The target is a protein containing a cold shock domain (CSD), a small β-barrel fold known for binding nucleic acids. The site spans strands and loops, with a run of hydrophobic residues at the C-terminus of the sequence shown lying beside several charged side chains.

Target sequence: MARMRGTVAYFSEAKGYGFIRPDDGSTQLYVDARSVESGGVFQTLADGERVEFDVTNGRKGPEAVNVTILLL

The binder is a 125-residue nanobody that starts as: QVQLVESGGGLVQAGGSLRLSCAASGFTVDNADMAWFRRAPGKEREFVAAISHVLGRIYYADSVKGRFTISRDHAKNTVSLQMNSLRPEDTAVYYCAALLTYYDSSGNIYDEVYWGQGTRVTVSA

Backbone model:
């Protein structure tokens, strides 16, 4: 899968979701908290964080999956 | 120019403590994502701890949670890793890393990762 880069536009731990602004200028992508990689590092995001992710095209449209903080 | 210089490594007995320091120049540590990674002999480099430029959020690898503490000092422009309850498994070369994000006049985004040379930590049984 091709990895994309972006910046977290909004993320709420309480709501369990957020949105990522892709670097290529495309429409913001929904991200579910469960799609943030947990491999012993982290399960949440904060507004403004730089991330890498894959895009999946599901029945609800495109969303970001396998999301990781870029430095990690 | 961006530079990262680690210090504080050494030999310590299991159960002991060490404090690593990373001195940064060429940028302000508060404006970068700062992290510690380690590489044990025969293993790939692994994530240890990070402090994000976003509100100073802190992340730890599960293997070090509760034992290691990352912090930064704006006045000294350093990032530190306090390592407590050390185990032989913590033996590695520890590297400081910084992620800086730049924007050009066309709106392109460039992420640059800078690495220090590393400091060796040896934890004896």
């Amino acid at each position: 899968m091709a990895r994309m880069r972006g910046t977290v536009a909004y993320f709420s731990e309480a709501k369990g979701y957020g949105f990522i602004r892709p670097d290529d200028g495309s429409t913001q992508l929904y991200v579910d908290a469960r799609s943030v990689e947990s491999g012993g590092v982290f399960q949440t995001l904060a507004d403004g964080e730089r991330v890498e992710f894959d895009v999946t095209n599901g029945r609800k449209g495109p969303e970001a999956v396998n999301v990781t903080i870029l430095l990690l | 120019q961006v530079q990262l210089v680690e210090s504080g490594g050494g030999l310590v007995q299991a159960g002991g403590s060490l404090r690593l320091s990373c001195a940064a120049s060429g940028f302000t540590v508060d404006n970068a994502d700062m992290a510690w990674f380690r590489r044990a002999p025969g293993k790939e480099r692994e994530f240890v701890a990070a402090i994000s430029h976003v509100l100073g959020r802190i992340y730890y690898a599960d293997s070090v949670k509760g034992r290691f503490t990352i912090s930064r000092d704006h006045a000294k422009n350093t990032v530190s890793l306090q390592m407590n309850s050390l185990r032989p498994e913590d033996t590695a070369v520890y590297y400081c890393a910084a992620l800086l994000t730049y924007y050009d006049s066309s709106g392109n985004i460039y992420d640059e990762v800078y690495w220090g040379q590393g400091t060796r930590v040896t934890v004896s049984a």

All structures and binding effects described here are computed, and none is measured in a laboratory. Residues are numbered sequentially along each chain, without an antibody numbering scheme.

In the starting model, binder D33, A35, F37 and L99 gather around target L71. In CDR2, S52 and Y59 hydrogen-bond to target E49, while D111 in CDR3 forms salt bridges with target R5 and R50. Each candidate is made from the best design so far, called the reference, and compared with it.

## Candidate 1

Which way do A50→L, S52→G, R57→G and D111→I shift affinity for the target? Downward; predicted affinity drops.

The candidate cannot be placed reliably on the target, so only the old contacts offer clues. The glycines remove the side chains that bond to target E49 and E13, and isoleucine cannot replace the salt bridges from binder D111 to target R5 and R50. Losing these polar partners may explain the drop, though no single mutation can be blamed.

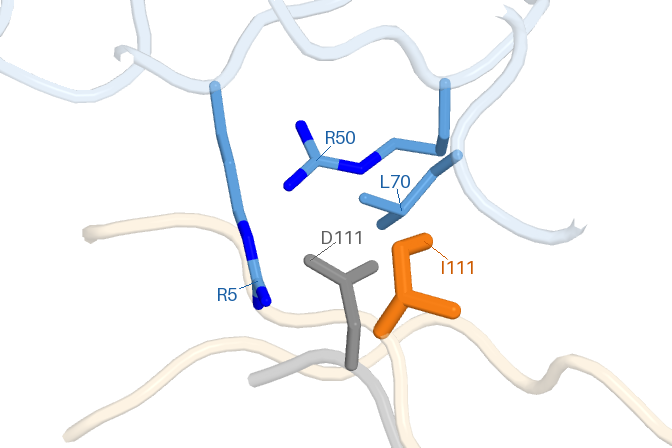
D111→I overlaid on the reference pose near target R5, R50 and L70, with the old side chain gray, the new one orange and target residues blue. Throughout, dashed lines are the polar contacts of just the one model drawn; the text counts only contacts that most of the models share.

## Candidate 2

Would D33→E, R57→Y and Y59→L compromise the binder's hold? Yes, they are predicted to loosen it.

In the reference, binder D33 touches target L71, R57 pairs with target E13, and Y59 rests against target F42 and I69 while hydrogen-bonding to E49. No dependable arrangement emerges for the candidate. The lost charge, the lost hydroxyl at position 59 or the longer acid beside a leucine could each contribute.

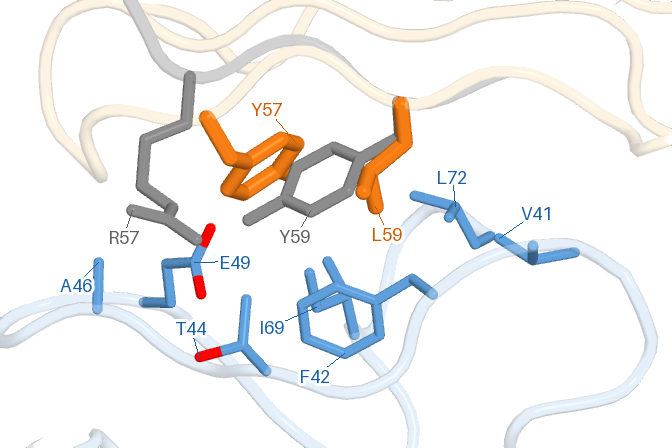
Y59→L and R57→Y overlaid on the reference pose, with target F42, A46, E49 and I69.

## Candidate 3

Do D30→S, D33→N, L99→M and I109→V weaken or strengthen binding? They strengthen predicted binding greatly, and this candidate becomes the reference.

Binder N33 keeps the contact with target L71 and adds hydrogen bonds to the backbone of target L70 and L71. Unlike aspartate, asparagine is neutral and can donate hydrogen bonds, which plausibly suits this hydrophobic stretch. The flexible M99 reaches target L72 as well as L70 and L71. V109 keeps target D23 and adds R50, while position 30 makes no lasting contact before or after.

The binder also shifts. Its A35 moves from target L71 to L72, F37 gains target L72, and Y59 gains target L71, while F47 leaves target L72 and R57 loses its salt bridge to target E13. The credit belongs to the four mutations as a group.

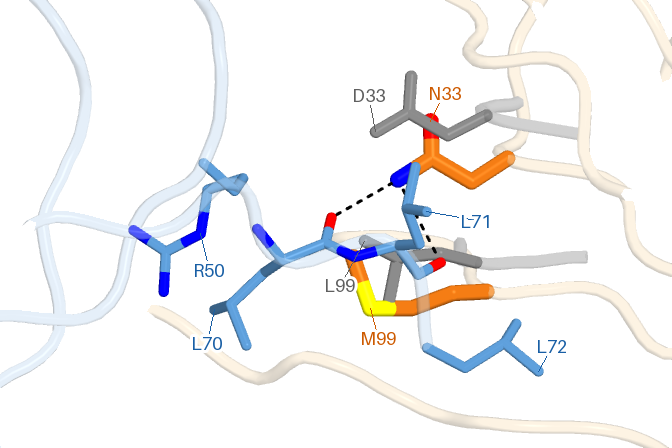
L99→M and D33→N with target R50, L70, L71 and L72.

## Candidate 4

Does the V109→Y variant bind less or more avidly than the reference? Less avidly, according to the prediction.

Valine sits against target D23 and R50, whereas tyrosine only grazes these two and target T7 and R21. The large ring apparently fails to settle where a compact side chain fits, so V109 stays.

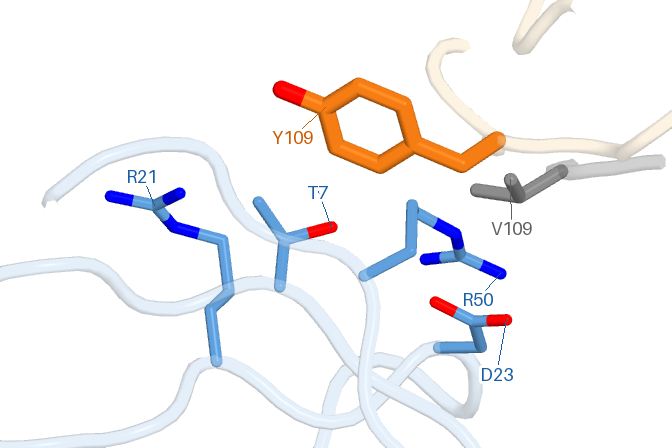
V109→Y with target T7, R21, D23 and R50.

## Candidate 5

True or false: M99→E, Y103→T, V109→T and V113→I make a weaker binder. True; it is predicted to be far weaker.

In the reference, binder M99 lies along target L70, L71 and L72, V113 meets target L72, V109 meets target D23 and R50, and Y103 brushes target T7. The new contacts are too uncertain to read. A charged glutamate among leucines is a plausible cost, but it is not tested alone.

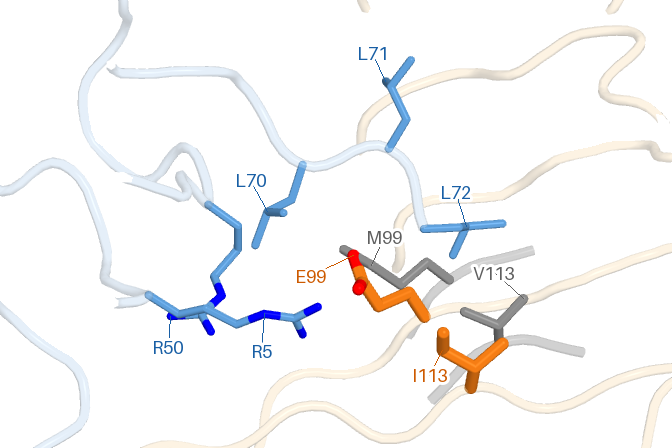
M99→E and V113→I with target R5, R50, L70, L71 and L72.

## Candidate 6

Does binding rise after L55→F, A97→H and V109→L? No, computed binding falls sharply.

Each mutation enlarges a binder side chain already in contact: L55 with target A46, A97 with target L72, and V109 with target D23 and R50. Crowding is a reasonable guess, although there is no trustworthy model of the complex to show where.

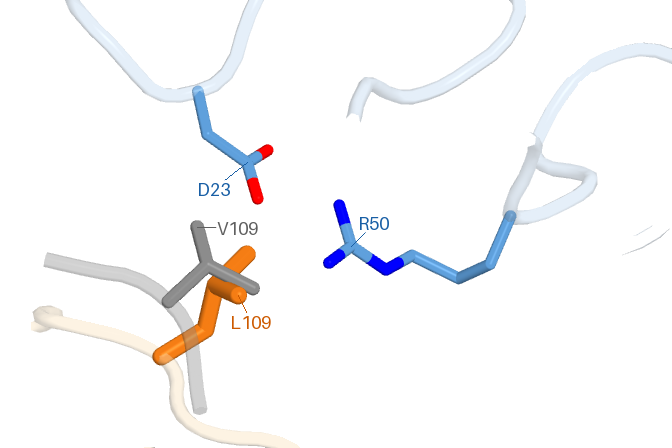
V109→L with target D23 and R50.

## Candidate 7

In which direction do H53→E, Y103→T, N108→Y and E112→Y move affinity? Downward; expected affinity drops a long way.

Binder H53, N108 and E112 have no persistent target partner, and Y103 only skims target T7. The candidate's placement is unresolved, and the old contacts do not explain the loss.

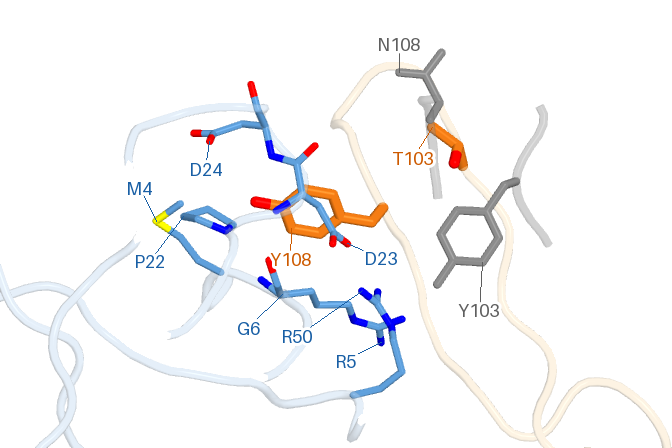
N108→Y and Y103→T overlaid on the reference pose, with target R5, D23, D24 and R50.

## Candidate 8

Are R57→I, I58→W, A97→L and A98→L likely to compromise the hold on the target? Yes, the predicted hold suffers severely.

Binder R57 now forms a salt bridge with target E49, which isoleucine cannot keep. The other mutations add bulk where I58 brushes target F42 and where A97 and, more faintly, A98 meet target L72. Lost charge pairing and crowding may both matter, but the new binding geometry is uncertain.

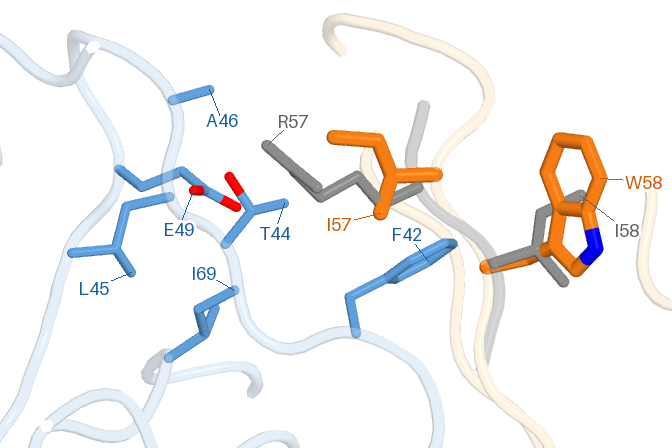
R57→I and I58→W overlaid on the reference pose, with target F42, T44, E49 and I69.

## Candidate 9

Does A98→W alone weaken or strengthen binding? It weakens predicted binding drastically.

Binder A98 makes only glancing contact with target L72, yet with tryptophan no convincing complex forms in the model. Its neighbours A97 and M99 both touch that leucine, so the large ring may disturb the base of CDR3 or block the space the leucine occupies. A faint contact does not guarantee spare room.

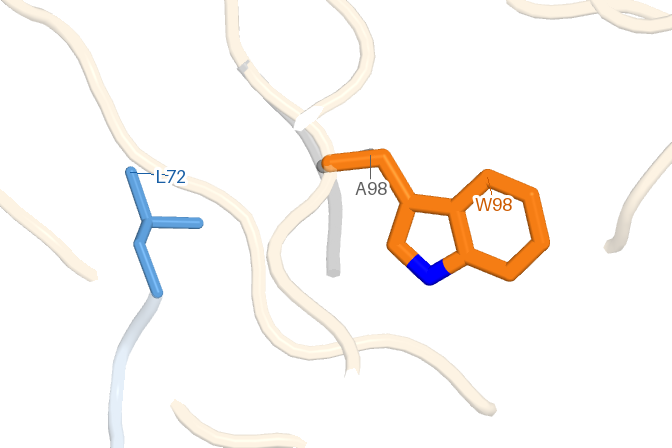
A98→W overlaid on the reference pose beside target L72.

## Candidate 10

Would you expect the S52→T variant to bind less or more avidly than the reference? More avidly, the prediction says, and T52 is carried forward.

Serine lightly touches target L71, and threonine lightly touches both I69 and L71 of the target. Elsewhere, binder V109 loses its contact with target R50. Threonine keeps the hydroxyl and adds a methyl group that may suit these hydrophobic neighbours, though such light contacts explain the gain only in part.

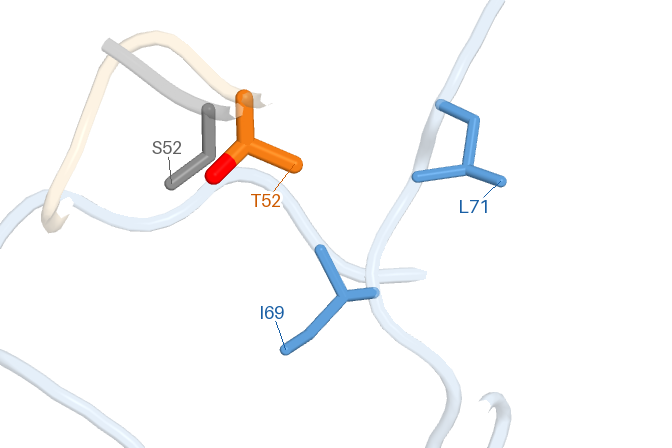
S52→T with target I69 and L71.

## Candidate 11

True or false: D111→N makes the nanobody a weaker binder. True; its modelled binding is weaker.

Binder D111 forms salt bridges with target R5 and R50 but lies near the like-charged target D23. Asparagine removes that repulsion and hydrogen-bonds to target D23 and R50, while binder Y59 gains target I69 and M99 gains target R50. The salt bridges appear to be worth more than all these gains, so D111 stays.

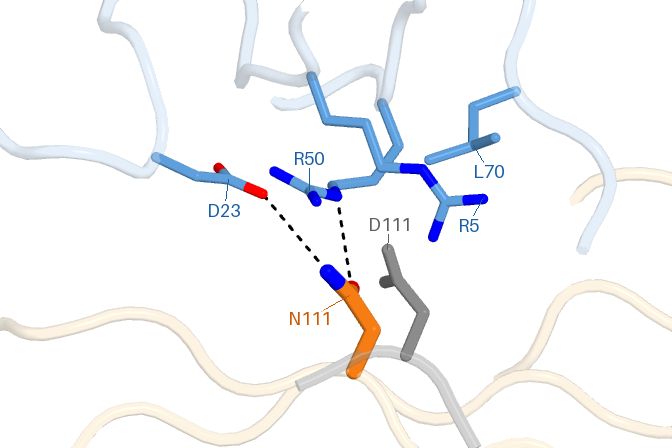
D111→N with target R5, D23, R50 and L70.

## Candidate 12

Does binding rise after Y103→T alone? No, predicted binding stays about flat, and the reference is kept.

The tyrosine just reaches target T7, and threonine has no regular contact at all. The ring therefore seems to contribute little.

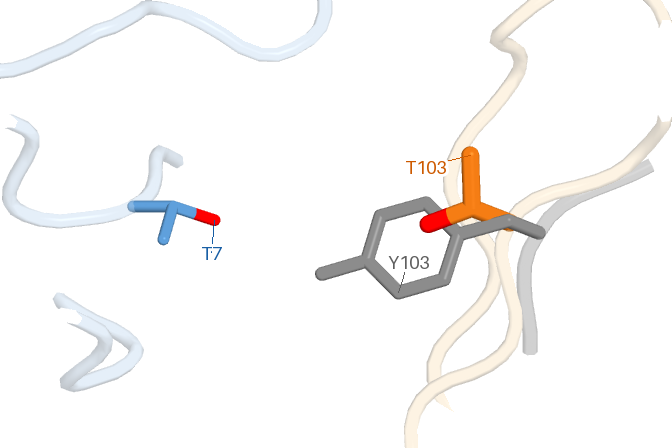
Y103→T with target T7.

## Candidate 13

Which way does T28→S shift affinity? Neither way; predicted affinity is essentially unchanged, and T28 stays.

Neither side chain at this CDR1 position engages the target consistently, which probably explains why the lost methyl group hardly matters.

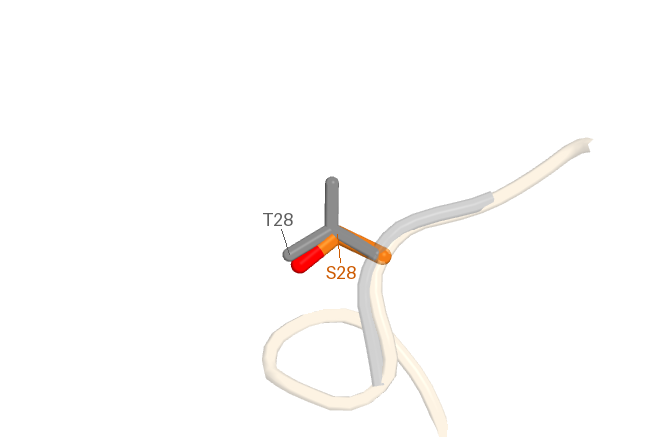
T28→S, with no target residue close enough to draw.

## Candidate 14

Would H53→K, Y103→T and N108→Y compromise the binder's hold? Unlikely; the hold is predicted to tighten, and this candidate becomes the reference.

Binder N108 has no stable partner, but Y108 lies against target D24, and M99 picks up target R50. Neither K53 nor T103 makes lasting contact. The broad tyrosine ring may extend the interface, and lysine might favor the target's acidic residues from a distance, but their effects are not separated.

Candidate 7 also carries Y103→T and N108→Y. Its loss may therefore stem from H53→E or E112→Y, although it also lacks T52.

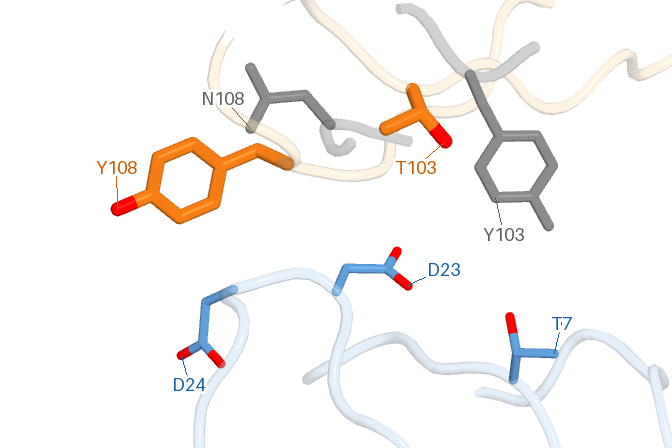
N108→Y and Y103→T with target T7, D23 and D24.

## Candidate 15

Do R57→S, A97→W and V109→H weaken or strengthen binding? They weaken computed binding greatly.

In the reference, binder R57 pairs with target E49, lies against target I69 and hydrogen-bonds to the backbone of target T44. Serine is too short to do all this and has no charge. Large rings also replace A97, beside target L72, and V109, which touches target D23 and shares a backbone hydrogen bond with it. With no reliable structure for the candidate, any of the three could be responsible.

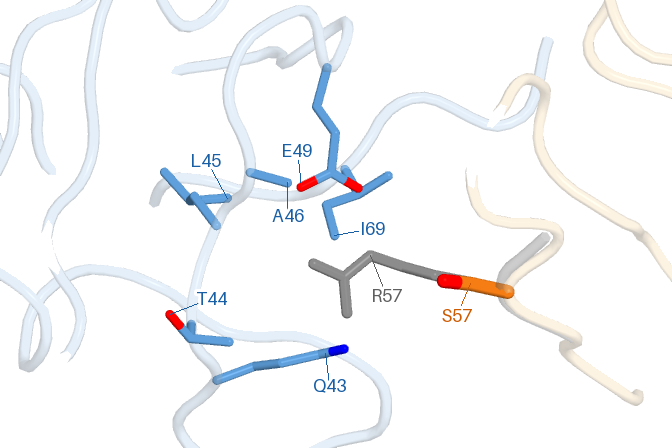
R57→S overlaid on the reference pose, with target T44, A46, E49 and I69.

## Candidate 16

Does a variant with V54→L, R57→Y, Y59→H and V109→A bind less or more avidly than the reference? Far less avidly, by prediction.

Contacts thin out at every mutated position. Binder L54 loses valine's contact with target E49, and Y57 merely grazes that glutamate, giving up arginine's salt bridge and backbone hydrogen bond. H59 still touches target L71 but lacks tyrosine's hydrogen bond to target S38. A109 scarcely reaches target D23, and the backbone bond there is gone. These losses probably add up.

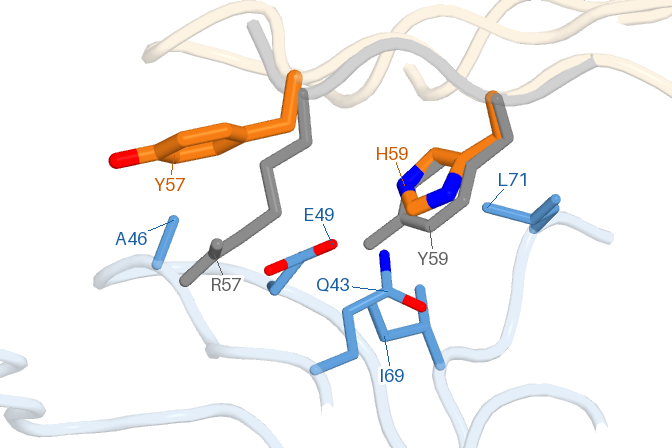
R57→Y and Y59→H, with the reference binder overlaid on the new pose, near target Q43, A46, E49, I69 and L71.

## Candidate 17

True or false: A35→M, T52→D, V109→Y and V113→I weaken the binder. True; expected binding is much weaker.

Binder A35 and V113 both touch target L72, and both grow. D52 brings a charge near target I69 and L71, and V109→Y, beside target D23, repeats a mutation that is unfavorable alone in candidate 4. These are suspects only, since the model does not settle on a credible complex.

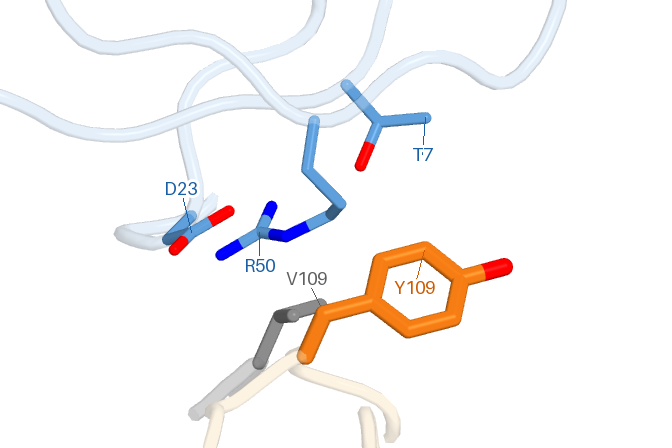
V109→Y overlaid on the reference pose, with target T7, D23 and R50.

## The best design and what the target wants

Candidate 14 is the best overall, with a confidently modelled interface and far better predicted binding than the start. It carries D30→S, D33→N, S52→T, H53→K, L99→M, Y103→T, N108→Y and I109→V.

Its sequence is: QVQLVESGGGLVQAGGSLRLSCAASGFTVSNANMAWFRRAPGKEREFVAAITKVLGRIYYADSVKGRFTISRDHAKNTVSLQMNSLRPEDTAVYYCAAMLTYTDSSGYVYDEVYWGQGTRVTVSA

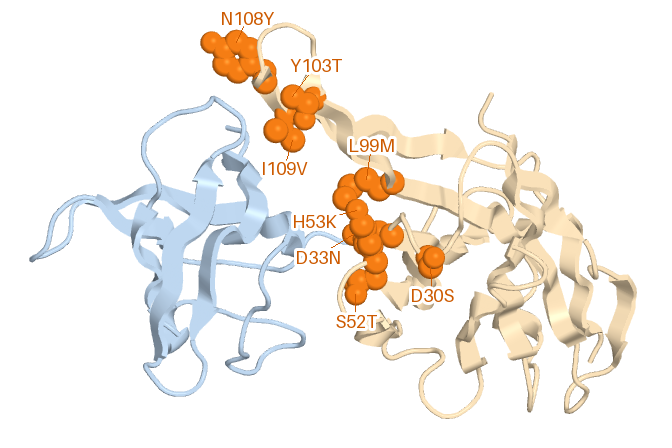
The whole final complex, with the target pale blue, the binder pale orange and side chains that differ from the start as orange spheres.

The predictions favor a close hydrophobic fit around the target's terminal leucines. Binder A35, F37, A97, M99, V113 and W115 surround target L72, while F47, A50 and Y59 meet target L71. A neutral N33 bonds to the target backbone there, and threonine is preferred to serine at binder position 52.

Around this core, they favor complementary charges, with binder R57 facing target E49 and D111 facing target R5 and R50. The edges are held by the Y59 hydroxyl at target S38, a compact V109 at target D23 and an aromatic Y108 at target D24.

They disfavor tryptophan at binder position 98, tyrosine at 109 and a neutral amide at 111, each tested alone. On the weaker evidence of grouped mutations, they also argue against enlarging A97, putting an acid at position 99, or replacing R57 or Y59.